# Antibody Fv design against Cardinium RelA

The target is the bifunctional (p)ppGpp synthase/hydrolase RelA from Cardinium.

Target sequence: MCYQYRDIRVVQVKLADRLHNMRTLSARKPADQQRIAKETLTFYIPWGKSHKAPPQWLAEMQRICEGIIVKQL

Starting Fv, with the heavy chain (HC) and light chain (LC) each numbered sequentially: VH: QVQLVQSGAEVKKPGSSVKVSCKTSGGTDDNYIINWVRQAPGQGPEWMGRVITTFGFTNYAQKFQGRITITADKSTSTAYMELSSLTSEDTAIYYCARLEIEIGKLALAYWGQGTLVTVSS VL: QSVLTQPPSASGTPGQRVTISCSGSSSNSRRSLVNWYQHLPGTAPKLLMSSNNRRPSGVPARFSGSKSGTSASLAISGLRSEDEADYYCASFVSIFTPVVFGGGTKLTVL

Structure prediction before any mutation:
Amino acid sequence: MCYQYRDIRVVQVKLADRLHNMRTLSARKPADQQRIAKETLTFYIPWGKSHKAPPQWLAEMQRICEGIIVKQL
Amino acid sequence: QVQLVQSGAEVKKPGSSVKVSCKTSGGTDDNYIINWVRQAPGQGPEWMGRVITTFGFTNYAQKFQGRITITADKSTSTAYMELSSLTSEDTAIYYCARLEIEIGKLALAYWGQGTLVTVSS
Amino acid sequence: QSVLTQPPSASGTPGQRVTISCSGSSSNSRRSLVNWYQHLPGTAPKLLMSSNNRRPSGVPARFSGSKSGTSASLAISGLRSEDEADYYCASFVSIFTPVVFGGGTKLTVL
Repeated sequence: MCYQYRDIRVVQVKLADRLHNMRTLSARKPADQQRIAKETLTFYIPWGKSHKAPPQWLAEMQRICEGIIVKQL
Repeated sequence: QVQLVQSGAEVKKPGSSVKVSCKTSGGTDDNYIINWVRQAPGQGPEWMGRVITTFGFTNYAQKFQGRITITADKSTSTAYMELSSLTSEDTAIYYCARLEIEIGKLALAYWGQGTLVTVSS
Repeated sequence: QSVLTQPPSASGTPGQRVTISCSGSSSNSRRSLVNWYQHLPGTAPKLLMSSNNRRPSGVPARFSGSKSGTSASLAISGLRSEDEADYYCASFVSIFTPVVFGGGTKLTVL
């Protein structure tokens, strides 16, 4: 349903839920980490920026995703 | 396989604008990122900006801020780069490139064939 | 403006090992991923190396990459005449920040 993406309260709840699950993302399979990181960077962060989500949530999401993508360990 | 096909070469007068198109085909991702890079004769590549197709979110290089507009039309899988107030310094080959994001890979992996834009009086 | 420094040219004979350097201004390279592109005039650039040292499928094993601190290198072992091209490094920190390119290195195979 496209109209739900315009309600700031729905956006914030969905982003908070996403961020919560991402805090344990490093324990997931590498394929899940990649899928979730790519989706977060290409959809959820732009969505949050477009709907004025808390910047600190978006920054934490970005840090987690980039840690997965850039990690060489 | 992802392919990017760009619009044809253009000859422009100083002060005018150019709009280059970049059509993506062969991919499975609903959301992707198109970067624009140009290369003038005798110079290295220069990043101009990008669009994330989700909500048309953009980032521009400071040098082009104010005269570049990058857009995406998801219904046609086409991104556009428009550069205004052209001068002879804008003569270059303009490339679109698609960013790939994987664990251990953040790279412009797929490139268009390039569009020569010549600005002459 | 931030730019990556490459030697403008490099050369070698067939079978030799050639190294092309890429250095950045200090802090933006520490966390960054360096990519390498092979560019033949008249064609699109080709991704040759990603993430400092990862070789994409289809790229010969004689190409290798490394990064130490703010300095990155592309090495070509077993040099062949077909390797004559322009080589560019590019640096990424994030998808939301500018991409920084090197000025390029013209490799000649003697």

All structures and binding effects described here are computed predictions, and none is an experimental measurement.

## 1. HC I101F + LC F96L

The variant HC I101F + LC F96L is predicted to bind worse than the starting Fv, which remains the working design. In CDR-H3, HC I101 lies against target K38, L41 and I69. Phenylalanine gives up L41 and reaches target Q34 and A37, while the new leucine in CDR-L3 still meets target L41, I45 and Q62.

The LC gains contacts elsewhere, but HC I52 leaves target P46 and HC T54 loses its hydrogen bond to the target T42 backbone. The bulkier ring may shift the HC, although the two mutations are not separated here.

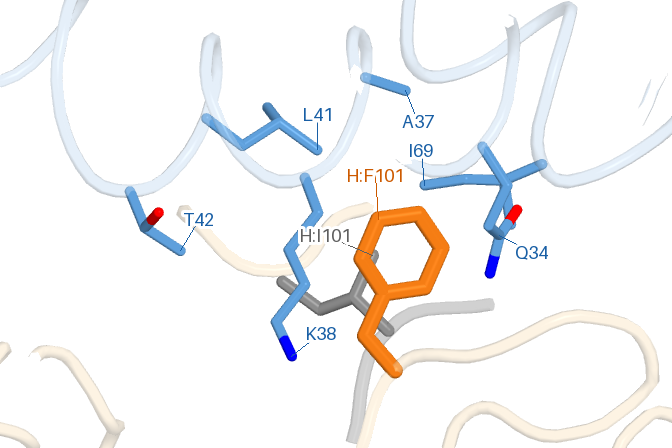
HC I101F, with the old side chain in gray, the new one in orange and target residues, including K38, L41 and I69, in blue. Here and below, any dashes link polar atoms that lie close in one sampled model; the discussion ignores those that don't recur across predictions.

## 2. HC F57K + HC I103T

Combining HC F57K + HC I103T worsens predicted binding, and neither is kept. HC F57 in CDR-H2 rests against target K49, whereas lysine settles by target P46. In CDR-H3, HC I103 contacts target P30, Q34 and I68 and hydrogen bonds to Q34 through its backbone; threonine only grazes target Q34 and Q72. Either the positive charge near a target lysine or the loss of hydrophobic packing could be responsible.

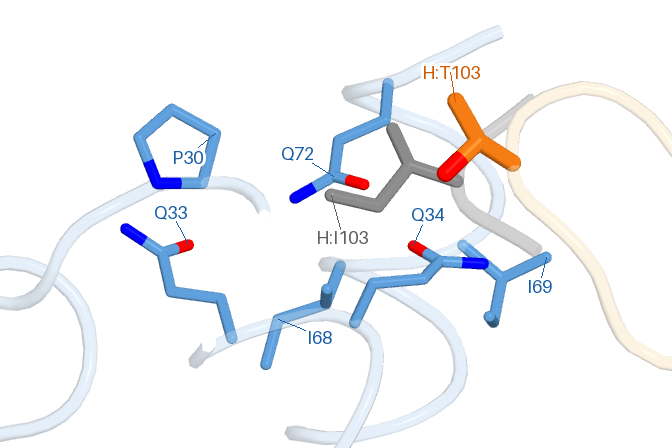
HC I103T beside target P30, Q34, I68 and Q72.

## 3. HC F55A

HC F55A is predicted to bind about as well as the working design and is not adopted. The CDR-H2 ring sits against the aromatic target residues F43 and W47, while alanine merely brushes target S50. HC N31 gains a contact with target T42, which may compensate. The aromatic packing appears dispensable in this setting.

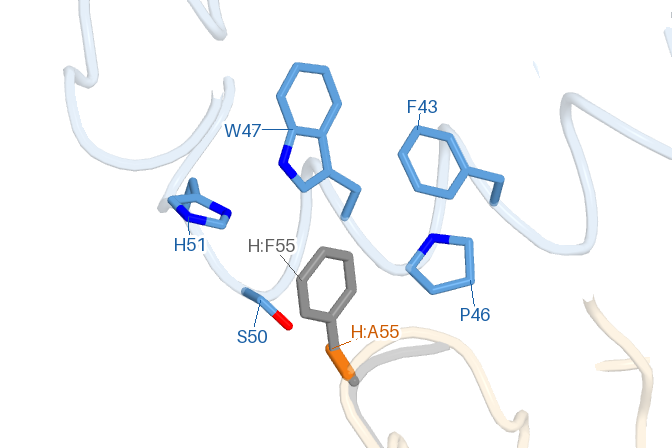
HC F55A near target F43, P46, W47 and S50.

## 4. LC V93A

With LC V93A, predicted binding is essentially unchanged, so valine stays. Both side chains at this CDR-L3 position make only glancing contact with target E66, leaving little to lose by trimming the residue.

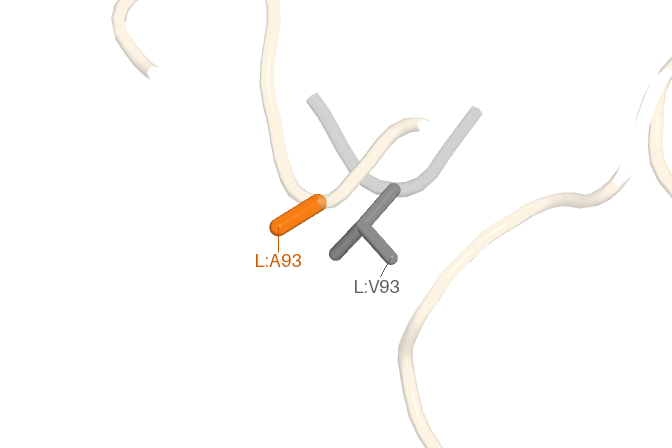
LC V93A, with no target residue close enough to be drawn.

## 5. HC T54E

HC T54E makes no appreciable difference to predicted binding and is set aside. HC T54 in CDR-H2 touches target F43 and hydrogen bonds to the target T42 backbone. Glutamate keeps the F43 contact but has no hydroxyl to donate that bond. HC N31 now bonds to the same target residue's backbone, possibly offsetting the loss.

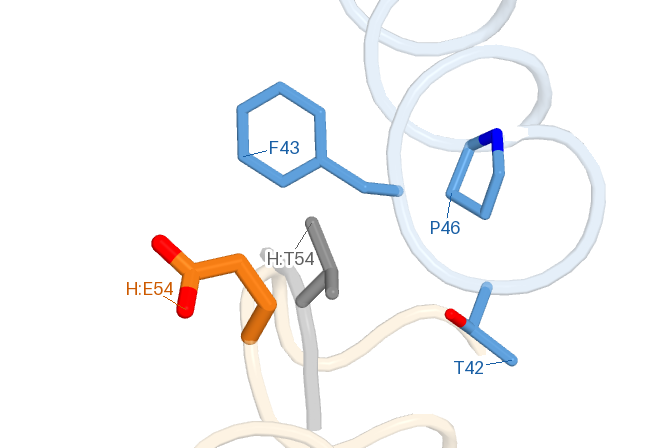
HC T54E alongside target T42, F43 and P46.

## 6. HC F57N + HC I101H

The pair HC F57N + HC I101H is predicted to bind far worse, and the working design stands. Previously, HC F57 met target K49 and HC I101 met target K38, L41 and I69. The variant cannot be placed reliably on the target, so its contacts are unknown. A polar histidine may be ill suited to the greasy surface of L41 and I69, but the asparagine could also contribute.

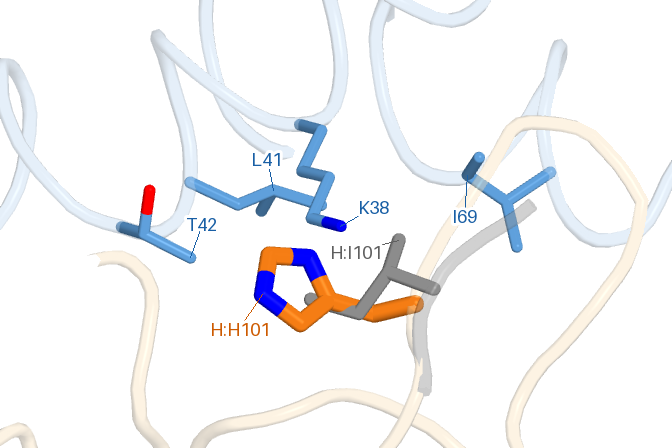
HC I101H, with the variant laid onto the earlier design's pose, near target K38, L41 and I69.

## 7. HC F57D

HC F57D is predicted to bind better and becomes the working design. Where phenylalanine simply leaned on target K49, aspartate forms a salt bridge with it. HC N31 also picks up a contact with target T42.

Charge pairing is the likely source of the gain. HC R50 now lies close to target K49 as well, and the aspartate may ease the repulsion between these positive side chains.

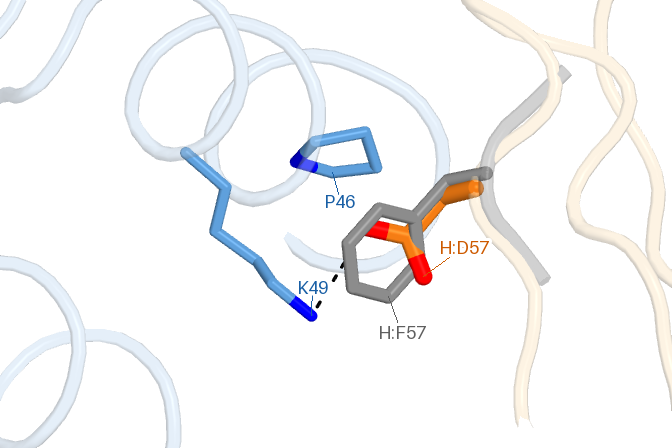
HC F57D next to target P46 and K49.

## 8. HC T54S

Predicted binding improves with HC T54S, which is carried forward. In the working design, threonine hydrogen bonds to the target T42 backbone and touches target F43 and P46. Serine retains the bond and the F43 contact but no longer reaches P46. Removing the methyl group may let the hydroxyl sit more comfortably against the helix, though the contacts alone do not explain the gain.

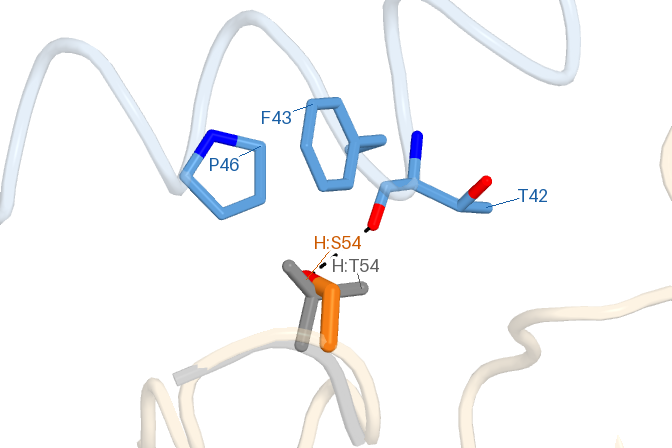
HC T54S with target T42, F43 and P46.

## 9. LC L33V + LC T97G

The variant LC L33V + LC T97G is predicted to bind better, and both mutations enter the working design. Valine in CDR-L1 touches target V70, as leucine did. LC position 97 in CDR-L3 has no lasting target contact before or after.

The new contact is elsewhere, between HC L106 and target I69. A smaller side chain or a more flexible glycine could let the neighboring loops settle differently, but this variant alone cannot say which matters.

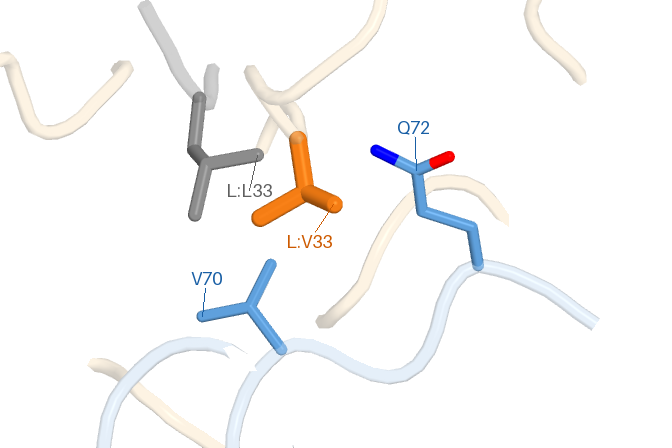
LC L33V near target V70 and Q72.

## 10. HC D29A

HC D29A leaves predicted binding about level and is not retained. The CDR-H1 aspartate forms a salt bridge with target K38, whereas alanine makes no persistent target contact. This ion pair seems to add little, perhaps because the attraction only just repays the cost of drawing its charges out of water.

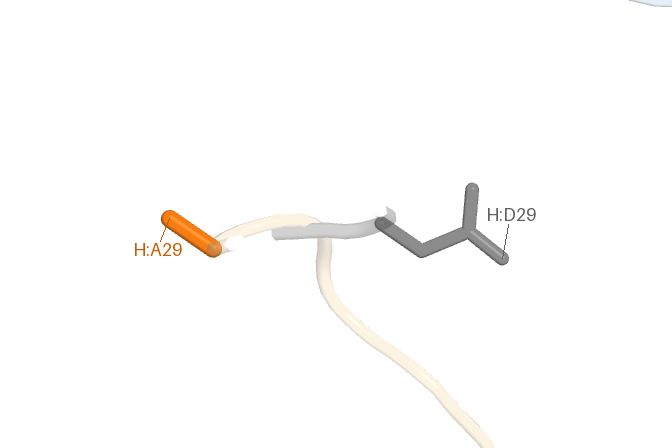
HC D29A, with the old binder laid onto the new pose and no target residue near enough to be drawn.

## 11. HC S54P

HC S54P is predicted to bind far worse, so serine stays. Proline still touches target F43 but cannot donate the hydrogen bond to the target T42 backbone. The neighbors loosen too: HC N31, I52 and D57 lose their packing against target T42, P46 and K49, respectively.

Glutamate was tolerated here, but this time HC N31 supplies no substitute bond. Proline's constrained backbone may also distort CDR-H2.

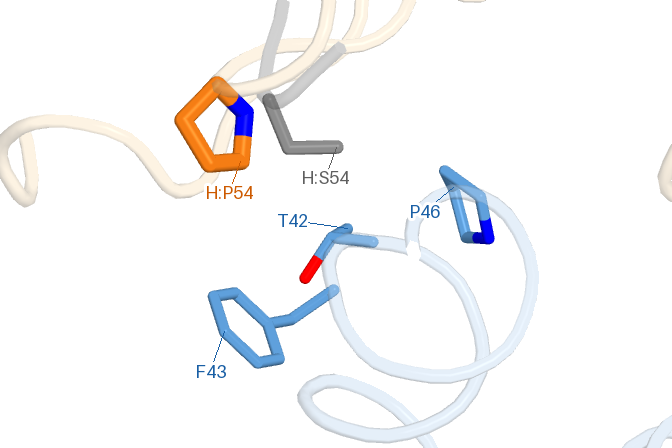
HC S54P beside target T42, F43 and P46.

## 12. HC S54H + HC F55I

Predicted binding is worse for HC S54H + HC F55I, and the pair is dropped. Histidine loses both the serine's bond to target T42 and its contact with target F43. Isoleucine preserves the phenylalanine's contacts with target F43, P46 and W47, while the packing of HC D57 moves from target K49 to P46.

HC N31 does bond to the target T42 backbone here, so that substitute is no guarantee of tolerance. The bulky histidine is the likelier cause, given that HC F55A was neutral, but it is not tested alone.

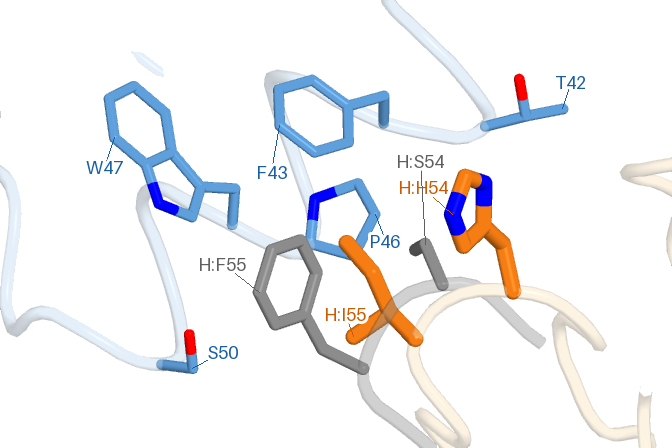
HC S54H + HC F55I facing target T42, F43, P46 and W47.

## 13. LC R31K

LC R31K is predicted to bind much like the working design, which is left as it is. The CDR-L1 arginine has no stable target contact, while the lysine hydrogen bonds to target Q72 through its backbone. The added bond brings no evident benefit.

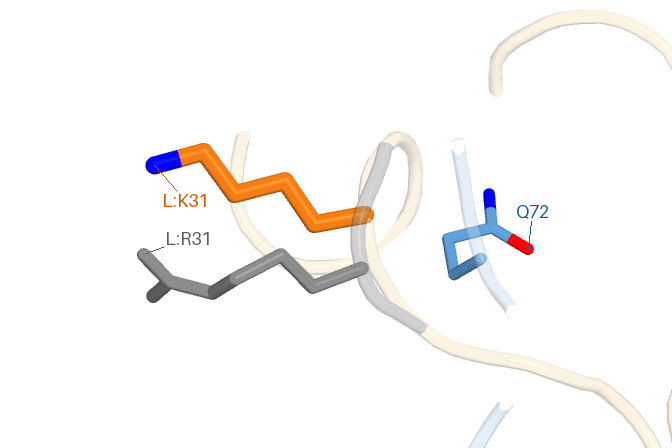
LC R31K near target Q72.

## 14. HC E102H + LC F96L

Together, HC E102H + LC F96L have little effect on predicted binding and are not taken forward. Histidine in CDR-H3 lies against target Q34, as glutamate did. Leucine keeps the phenylalanine's contacts with target L41 and Q62 but falls short of I45.

A new backbone hydrogen bond from HC I101 to target Q34 and a contact between LC I95 and target Q62 may balance that loss. The tolerance of LC F96L here hints that HC I101F was the liability in the first variant, although the backgrounds differ.

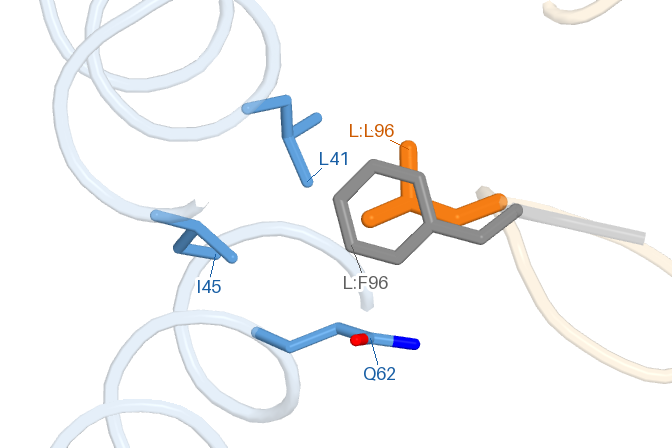
LC F96L with target L41, I45 and Q62.

## 15. LC V33L

The reversion LC V33L is predicted to bind about the same, and the working design keeps valine. Either residue touches target V70, and HC I101 loses contact with target K38 at no clear cost. Because this variant restores leucine while retaining LC G97, it points to LC T97G as the main source of the gain in variant 9, presumably through loop conformation.

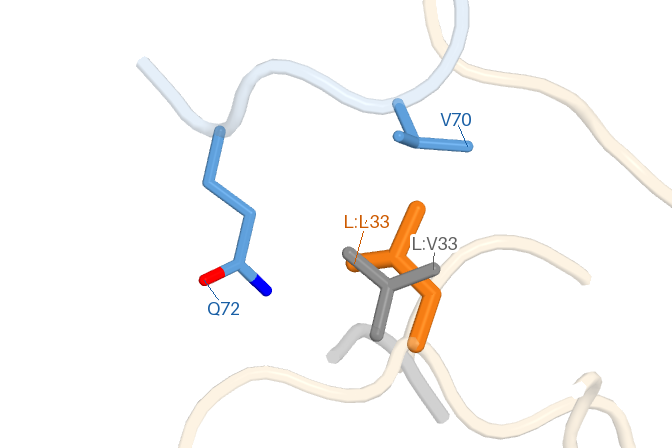
LC V33L beside target V70 and Q72.

## 16. HC I103F

HC I103F is predicted to bind worse and is not kept. Isoleucine fits among target P30, Q34 and I68, with a backbone hydrogen bond to Q34, but phenylalanine only skims target Q34 and Q72. The backbone-to-backbone bond between HC G104 and target I69 disappears, as does the HC I101 contact with target K38.

A new salt bridge from HC E102 to target K38 and a contact between LC S51 and target L73 do not make up for this. Threonine also disengaged here, suggesting that the site needs both the shape and the nonpolar character of isoleucine.

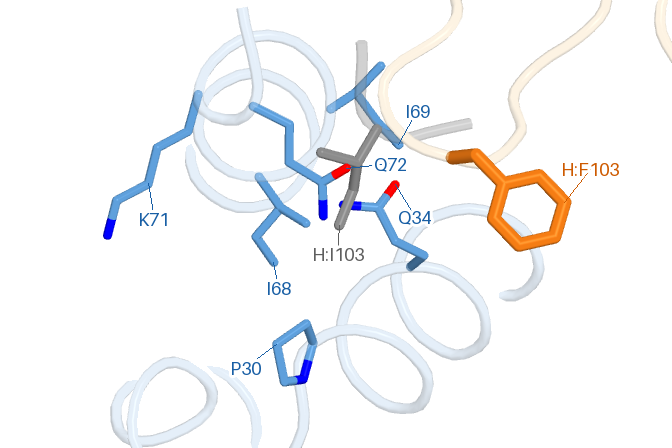
HC I103F among target P30, Q34, I68, I69 and Q72.

## 17. HC D57Q + HC I101M

With HC D57Q + HC I101M, predicted binding is worse, so the working design is unchanged. Glutamine trades the salt bridge to target K49 for a contact with target P46 and a hydrogen bond to target S50. Methionine retains target L41 but loses the isoleucine's contacts with K38 and I69, while HC E100 forms a salt bridge with target K38. Losing the aspartate's charge pair, loosening the CDR-H3 packing, or both could account for the result.

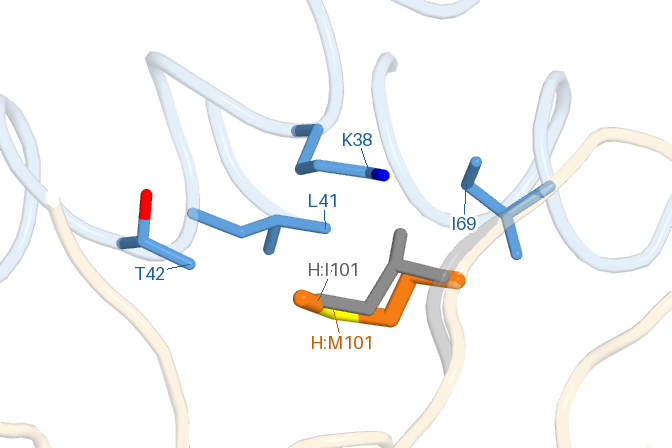
HC I101M near target K38, L41, T42 and I69.

## The final design and what the target favors

The best design overall comes from variant 9 and carries HC T54S + HC F57D + LC L33V + LC T97G. It is predicted to bind far better than the starting Fv, and its interface is modelled with confidence.

Final sequence: VH: QVQLVQSGAEVKKPGSSVKVSCKTSGGTDDNYIINWVRQAPGQGPEWMGRVITSFGDTNYAQKFQGRITITADKSTSTAYMELSSLTSEDTAIYYCARLEIEIGKLALAYWGQGTLVTVSS VL: QSVLTQPPSASGTPGQRVTISCSGSSSNSRRSVVNWYQHLPGTAPKLLMSSNNRRPSGVPARFSGSKSGTSASLAISGLRSEDEADYYCASFVSIFGPVVFGGGTKLTVL

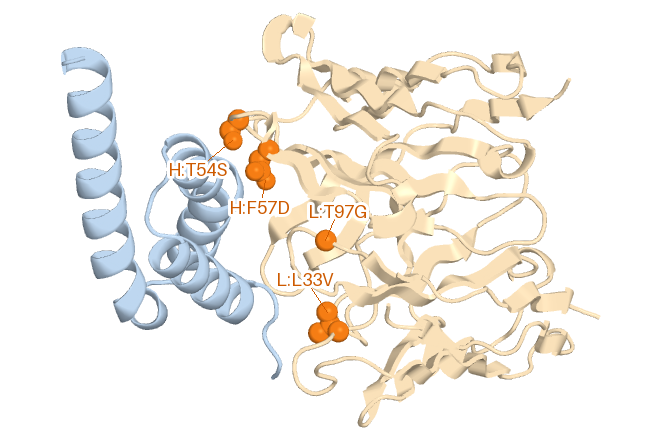
The whole final complex, with the target in pale blue, the binder in pale orange and the side chains that differ from the start as orange spheres.

In CDR-H2, the predictions favor aspartate at HC 57 to pair with target K49, and a small hydroxyl side chain, serine, at HC 54 to bond with the target T42 backbone. Each is supported by a single mutation.

In CDR-H3, they favor branched aliphatic residues: HC I101 against target K38, L41 and I69, and HC I103 against target P30, Q34 and I68, with HC G104 bonded to the target I69 backbone. The case for HC I101 is less direct, since every replacement came with a second mutation. In the LC, nonpolar residues at 33, 95 and 96 cover target V70, L41 and I45, and glycine at 97 appears to help without steady contact of its own.

The models are more forgiving at HC 29, 55 and 102 and at LC 31, 33 and 93, and leucine can serve at LC 96 in at least one combination. They argue against proline at HC 54 and phenylalanine at HC 103. On the weaker evidence of paired mutations, they also disfavor histidine at HC 54, lysine or a neutral amide at HC 57, threonine at HC 103, and phenylalanine, histidine or methionine at HC 101.